# Fitting a nanobody to a Pseudomonas DUF3077 protein

The surface our nanobody covers is mostly helical, with exposed aliphatic and aromatic side chains interspersed with charged ones. It belongs to a DUF3077 domain-containing protein from Pseudomonas.

Target: MKLTIGAADLESDVLLREALTAYRTYKEADESGVPLEEVRKLGLLFESLIQGVIDSHFLVAGLPPSTIH

Starting nanobody: QVQLVESGGGLVQAGGSLRLSCAASGSDFEAVYMGWYRQAPGKQRELVAAITLFGTTNYGDFVKGRFTISRGNAKNTVYLQMNSLSVEDTAVYYCAAVLIDEEDFFYGYWGQGTQVTVSS

Predicted structure:
């Protein structure tokens, strides 16, 4: 099952935007040769935000159809 | 199209061990989160183990050190080593993955599930 997160949920949109921004910042730092300690801090920020997206969207949208009664 | 290929489930006696594997195939996208959830009949799906891009792990409280998630050498591959299995571990185990593309979409995928049955 494929989960694609749309713009209809305001709180999910905020977490999604923050997570995407953190991911881009992390990737740009990693590719630019920024010191590894800073890259790690950026990556940890992303990981905390993605956990929030997963909790709000996977638990709701990722359930098998037989459990959505 | 991305597919999660699961293997390693089956029937095992209490106290035994199983090793599950999951690979995300068919994508250039990076997996930023992979793991397993499980669901027994009549129960809610619950986290078993997950691992992130940097190797940070998270385990369900019931795991109590018995299971270990690890990243494989192959891209987007994870393993779950399950030791000291008990009847209470009987469930369908679903691989889960979150990938992100360059157009800023998160894609969440579930495997079809693999049955783990622990007999006494």
């Amino acid at each position: 099952m494929k989960l694609t997160i749309g713009a209809a949920d305001l709180e999910s949109d905020v977490l999604l935007r923050e997570a995407l921004t953190a991911y881009r910042t992390y990737k740009e730092a990693d590719e630019s040769g920024v010191p590894l300690e800073e890259v790690r801090k950026l990556g940890l920020l992303f990981e905390s935000l993605i956990q929030g997206v997963i909790d709000s969207h996977f638990l709701v949208a990722g359930l098998p159809p037989s459990t959505i009664h | 199209q991305v597919q999660l290929v699961e293997s390693g489930g089956g029937l095992v006696q209490a106290g035994g061990s199983l090793r599950l594997s999951c690979a995300a195939s068919g994508s250039d996208f990076e997996a930023v989160y992979m793991g397993w959830y499980r669901q027994a009949p009549g129960k809610q799906r619950e986290l078993v183990a997950a691992i992130t891009l940097f190797g940070t792990t998270n385990y369900g409280d019931f795991v109590k050190g018995r299971f270990t998630i690890s990243r494989g050498n192959a891209k987007n591959t994870v393993y779950l080593q399950m030791n000291s299995l008990s009847v209470e571990d009987t469930a369908v185990y679903y691989c889960a993955a979150v990938l992100i593309d360059e157009e800023d979409f998160f894609y969440g995928y579930w495997g079809q599930g693999t049955q783990v049955t622990v007999s006494s």

All structures and outcomes here come from computation, not from experiment. Numbering is sequential along each chain and follows no antibody scheme. The parent is the best design so far, and mutations are always in the binder.

## 1. Y33H

Problem: Does Y33H, in CDR1, bind the target less or more avidly than the parent?

Solution: About equally avidly, by prediction, so the parent stays. Histidine rests against target I54 as tyrosine does, suggesting that a smaller ring can serve here.

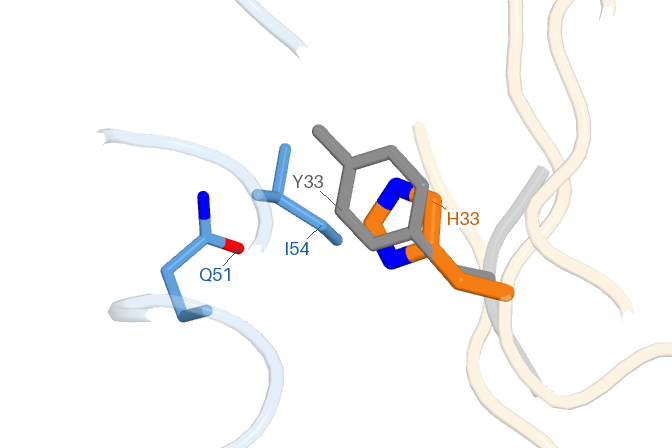
Y33H beside target Q51 and I54, with the old side chain gray, the new one orange and target residues blue. Throughout, dashed lines are the polar contacts of just the one model drawn; the description keeps to bonds found in a majority of the models.

## 2. F54L

Problem: Before we order F54L, in CDR2, does it hurt binding?

Solution: No, it is predicted to help, and this mutant becomes the parent. Leucine keeps the packing against target Y26, G43 and E47 and the backbone hydrogen bond to E47. Binder F106 and W110 gain backbone bonds to target I5 and M1. Perhaps the smaller hydrophobe lets the nanobody settle better.

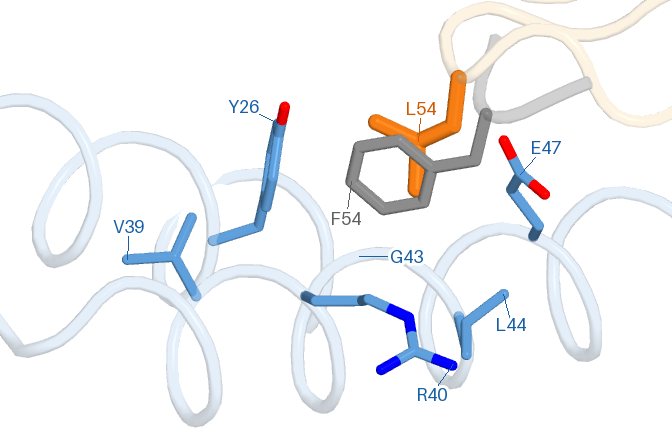
F54L among target Y26, G43 and E47.

## 3. Y33M, V98M, F106W

Problem: We need a binder at least as good as the parent. Does Y33M with V98M and F106W in CDR3 clear that bar?

Solution: No, it is predicted to fall short. In the parent, these positions cover hydrophobic target residues including L16, I50, I54 and F58. The mutant cannot be placed reliably on the target, so contacts cannot explain the loss.

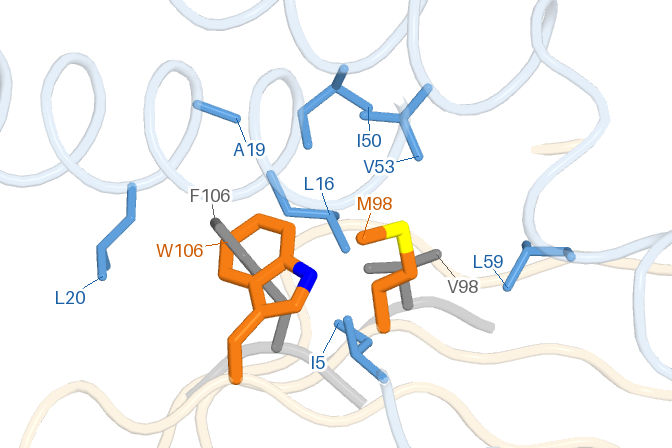
F106W and V98M with target L16, L20, I50 and L59.

## 4. L54Y, F105L

Problem: Is L54Y with F105L likely to gain or lose affinity?

Solution: It is predicted to lose affinity. Tyrosine keeps leucine's packing partners but drops the backbone bond to target E47. In CDR3, residue 105 gives up target G6 and A7 and only grazes I5. Either loss could matter.

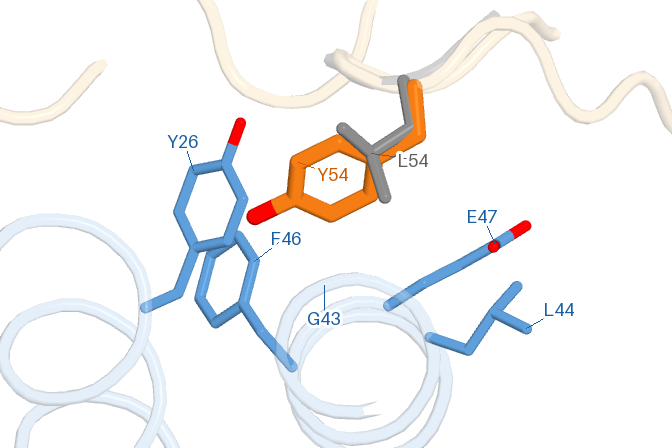
L54Y beside target Y26, G43 and E47.

## 5. V32I, T52K, V98A

Problem: Should we prioritize the mutant combining V32I, T52K and V98A, one in each CDR?

Solution: Yes, predicted binding rises, and it becomes the parent. Isoleucine keeps valine's contacts with target Y23 and F46. The long lysine still lies against target E47 but hydrogen-bonds to Q51 instead. Alanine keeps target F58 and releases I54, perhaps making room for binder Y33, which now reaches F58. We cannot credit any one mutation.

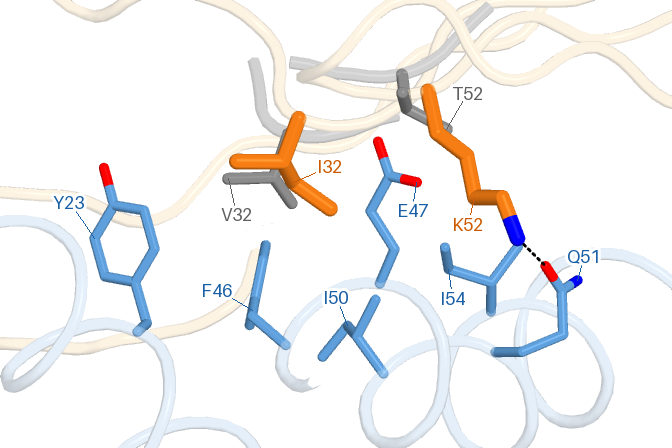
V32I and T52K with target Y23, F46, E47 and Q51.

## 6. Y33F, A97G, F106N

Problem: With Y33F, A97G and F106N, does the nanobody bind less or more avidly?

Solution: Far less avidly, the prediction says. Positions 33 and 97 keep their contacts, but residue 106 abandons target L16, I50, V53 and H57, and the binder shifts. The likeliest cause is that a small, polar asparagine cannot replace a ring on this largely hydrophobic patch.

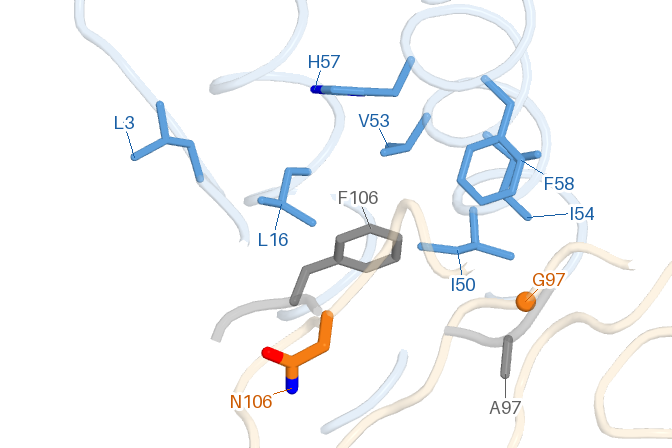
F106N and A97G with target L16, I50, V53, H57 and F58.

## 7. Y33A

Problem: Before Y33A goes on the order sheet, does it hurt binding?

Solution: Yes, predicted binding suffers. Tyrosine covers target I54 and F58, whereas alanine scarcely reaches I54, and binder A98 also loses F58. Since histidine is tolerated in the starting design, the position appears to need bulk more than tyrosine specifically.

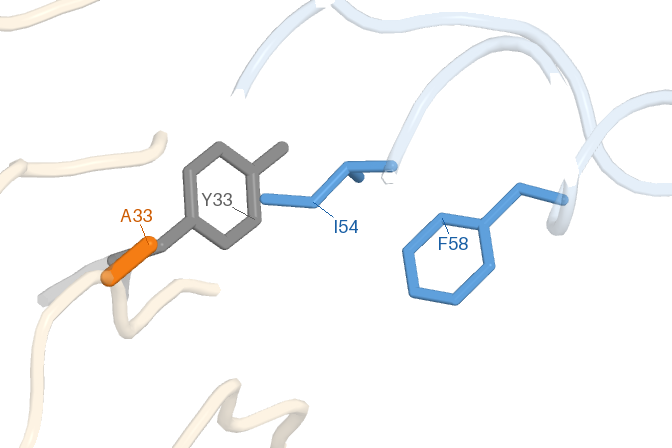
Y33A opposite target I54 and F58.

## 8. I100F, Y109K

Problem: Does the CDR3 pair I100F and Y109K at least match the parent?

Solution: No, its computed binding falls short. Isoleucine spans target L20, Y23 and F46, but the flat phenylalanine misses F46, suggesting a poorer fit. Lysine loses tyrosine's faint contacts with target M1 and F58, and binder Y33 and A98 also leave F58.

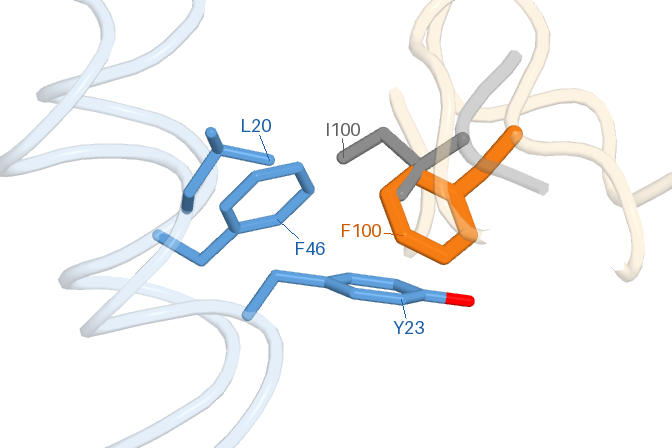
I100F with target L20, Y23 and F46.

## 9. L53I, A98V

Problem: Would you expect L53I with A98V to gain or lose affinity?

Solution: It is expected to lose. In CDR2, residue 53 keeps target F46 and its backbone bond to E47 but loses Y26. Valine regains target I54, yet the binder shifts and its Y33 leaves target F58. Branching close to the backbone may be awkward at either site in this parent.

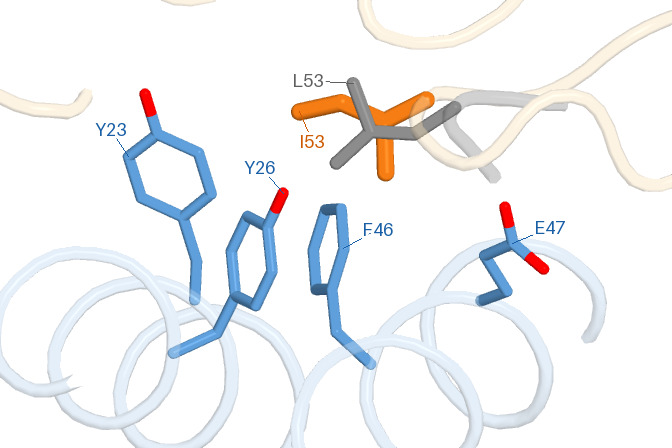
L53I near target Y26, F46 and E47.

## 10. F106P, Y107L

Problem: Does F106P with Y107L deserve priority?

Solution: No, modelled binding falls. Proline touches target I5 and L20 instead of the L16, I50, V53 and H57 patch, probably for lack of reach. Leucine only brushes target K2, against which tyrosine lies in the parent.

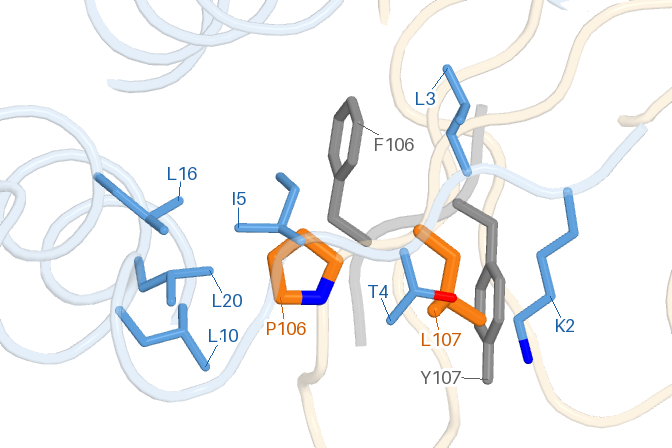
F106P and Y107L with target K2, I5, L16 and L20.

## 11. D28N, G108P

Problem: Can you tell me whether D28N with G108P binds less or more avidly?

Solution: More avidly, as computed, and it becomes the parent. Residue 28, in CDR1, has no lasting contact in either form. In CDR3, glycine only skims the target, whereas proline sits against its H57 and F58. Proline adds nonpolar surface and restricts the backbone, making it the likelier contributor, although it is not tested alone.

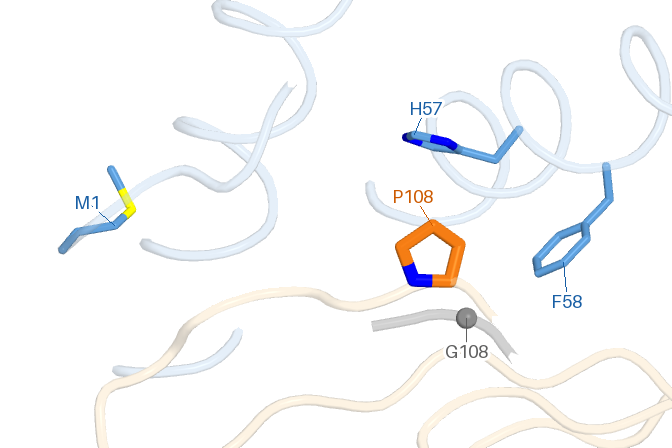
G108P beside target H57 and F58.

## 12. F29S, F105I, P108Q

Problem: Suppose we order F29S, F105I and P108Q together. Do they hurt binding?

Solution: Yes, binding is predicted to suffer. Glutamine keeps target H57 and F58 and even hydrogen-bonds to H57, while positions 29 and 105 make no stable contact before or after. Local contacts therefore do not explain the result. Binder E30 loses target Y23 and K27, hinting that F29S disturbs CDR1.

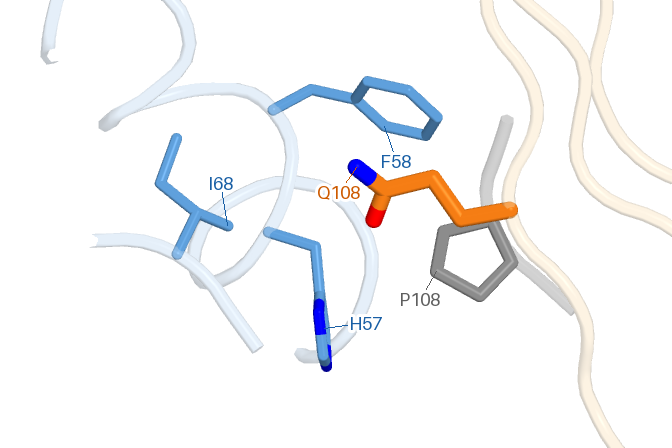
P108Q with target H57, F58 and I68.

## 13. L53Y, L54Y, F105D

Problem: The parent sets the bar. Does a mutant with L53Y, L54Y and F105D clear it?

Solution: No, it is predicted to fall far short. Binder Y53 adds a hydrogen bond to target K27, but Y54 loses leucine's packing with target Y26, G43 and L44. Residue 105 stays unengaged. Two adjacent rings may crowd this site, and both mutants carrying L54Y fare worse, though neither isolates it.

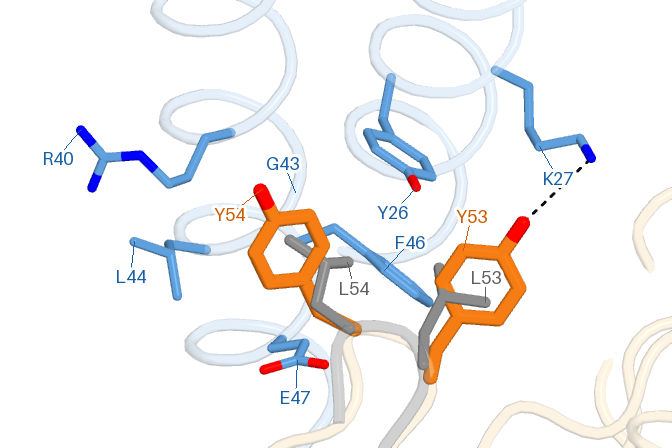
L53Y and L54Y among target Y26, K27, R40 and E47.

## 14. I32V, D104G, F105I

Problem: Assess I32V, D104G and F105I together. Is affinity gained or lost?

Solution: Likely neither; predicted affinity holds, and the parent stays. Valine keeps target F46 and trades I50 for Y23. Glycine gives up aspartate's salt bridge to target R24, so that CDR3 charge pair may contribute little.

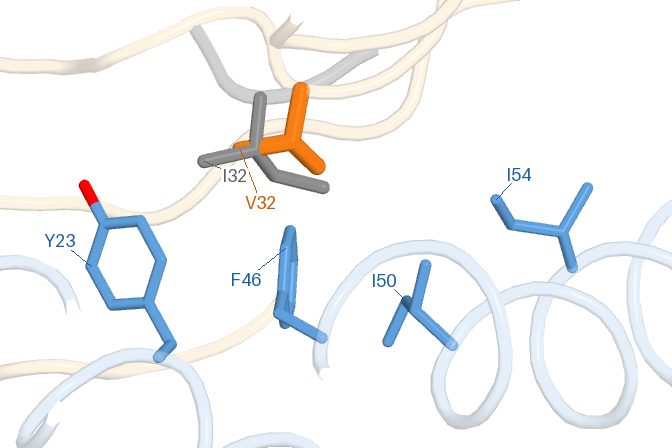
I32V near target Y23, F46 and I50.

## 15. I100W, E102S, Y109I

Problem: Should I100W with E102S and Y109I be among the first we make?

Solution: No, predicted binding falls sharply. Tryptophan keeps target L20, Y23 and F46, positions 102 and 109 lose only glancing contacts, and binder D104 leaves target Y23. These small changes hardly explain so large a drop, although tryptophan may be too bulky here.

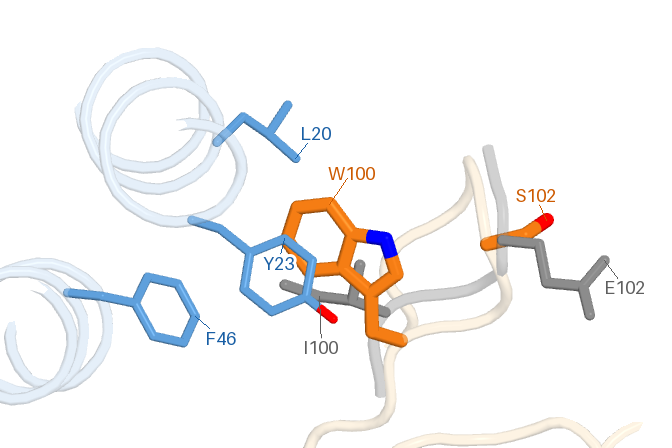
I100W and E102S with target L20, Y23 and F46.

## 16. G55P, I100L

Problem: Does G55P with I100L bind less or more avidly than the parent?

Solution: Much less avidly, as modelled. Leucine keeps target Y23 but loses L20 and F46, and proline loses glycine's light touch on target E47. The pose moves, with binder L53 and L54 leaving target Y26 and R40, respectively. Proline may distort CDR2, leucine may fit poorly, or both.

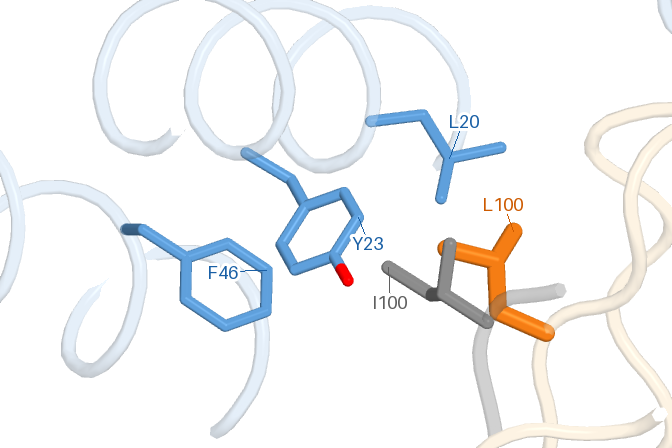
I100L beside target L20, Y23 and F46.

## 17. D104F

Problem: Would ordering D104F cost us any binding?

Solution: No, it is predicted to be essentially neutral, and the parent stays. Phenylalanine keeps target Y23 and replaces the salt bridge to R24 with packing. Together with the glycine mutant, this suggests that the negative charge is dispensable.

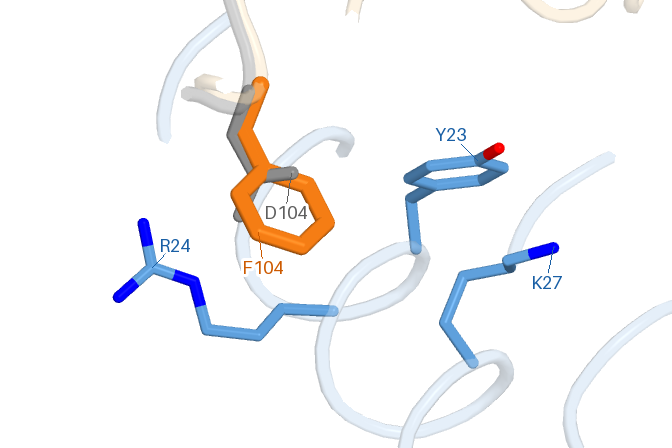
D104F near target Y23, R24 and K27.

## 18. A98V, D104R

Problem: Is A98V with D104R at least as good as the parent?

Solution: No, the prediction puts it behind. Arginine only skirts target L20 and R24, whose like charge may repel it. Valine packs more closely on target I54 and F58, but the binder shifts, and its Y33 and I100 lose contacts. Both mutants restoring this valine move the pose, so it may share the blame.

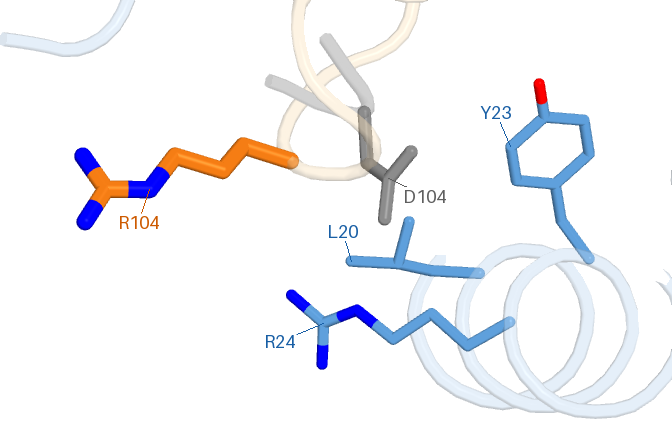
D104R with target L20, Y23 and R24.

## What this target wants

The best design is mutant 11, carrying D28N, V32I, T52K, F54L, V98A and G108P. It is predicted to bind far better than the start, with moderate confidence in the modelled interface.

Final nanobody: QVQLVESGGGLVQAGGSLRLSCAASGSNFEAIYMGWYRQAPGKQRELVAAIKLLGTTNYGDFVKGRFTISRGNAKNTVYLQMNSLSVEDTAVYYCAAALIDEEDFFYPYWGQGTQVTVSS

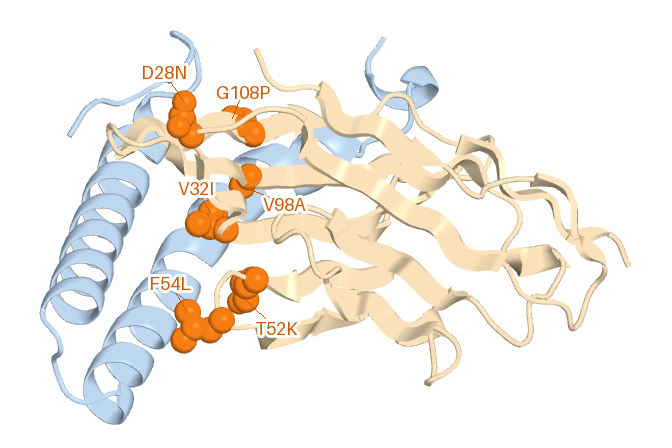
The final complex, with the target pale blue, the binder pale orange and side chains that differ from the start as orange spheres.

The predictions favor hydrophobic side chains of closely matched size. In CDR2, they favor leucines at 53 and 54 against target Y26, with backbone bonds to target E47, and binder K52 reaching target Q51. In CDR3, they favor isoleucine at 100 against target L20, Y23 and F46, and phenylalanine at 106 against target L16, I50, V53 and H57. Around target F58, the favored binder combination is a ring at 33, alanine at 98 and proline at 108. Binder position 32 appears to accept valine or isoleucine, and 104 need not be acidic.

They disfavor trimming binder residue 33 to alanine. Less certainly, because these mutations come in groups, they also disfavor aromatics at 100, tyrosine at 54, proline at 55, arginine at 104 and replacing F106.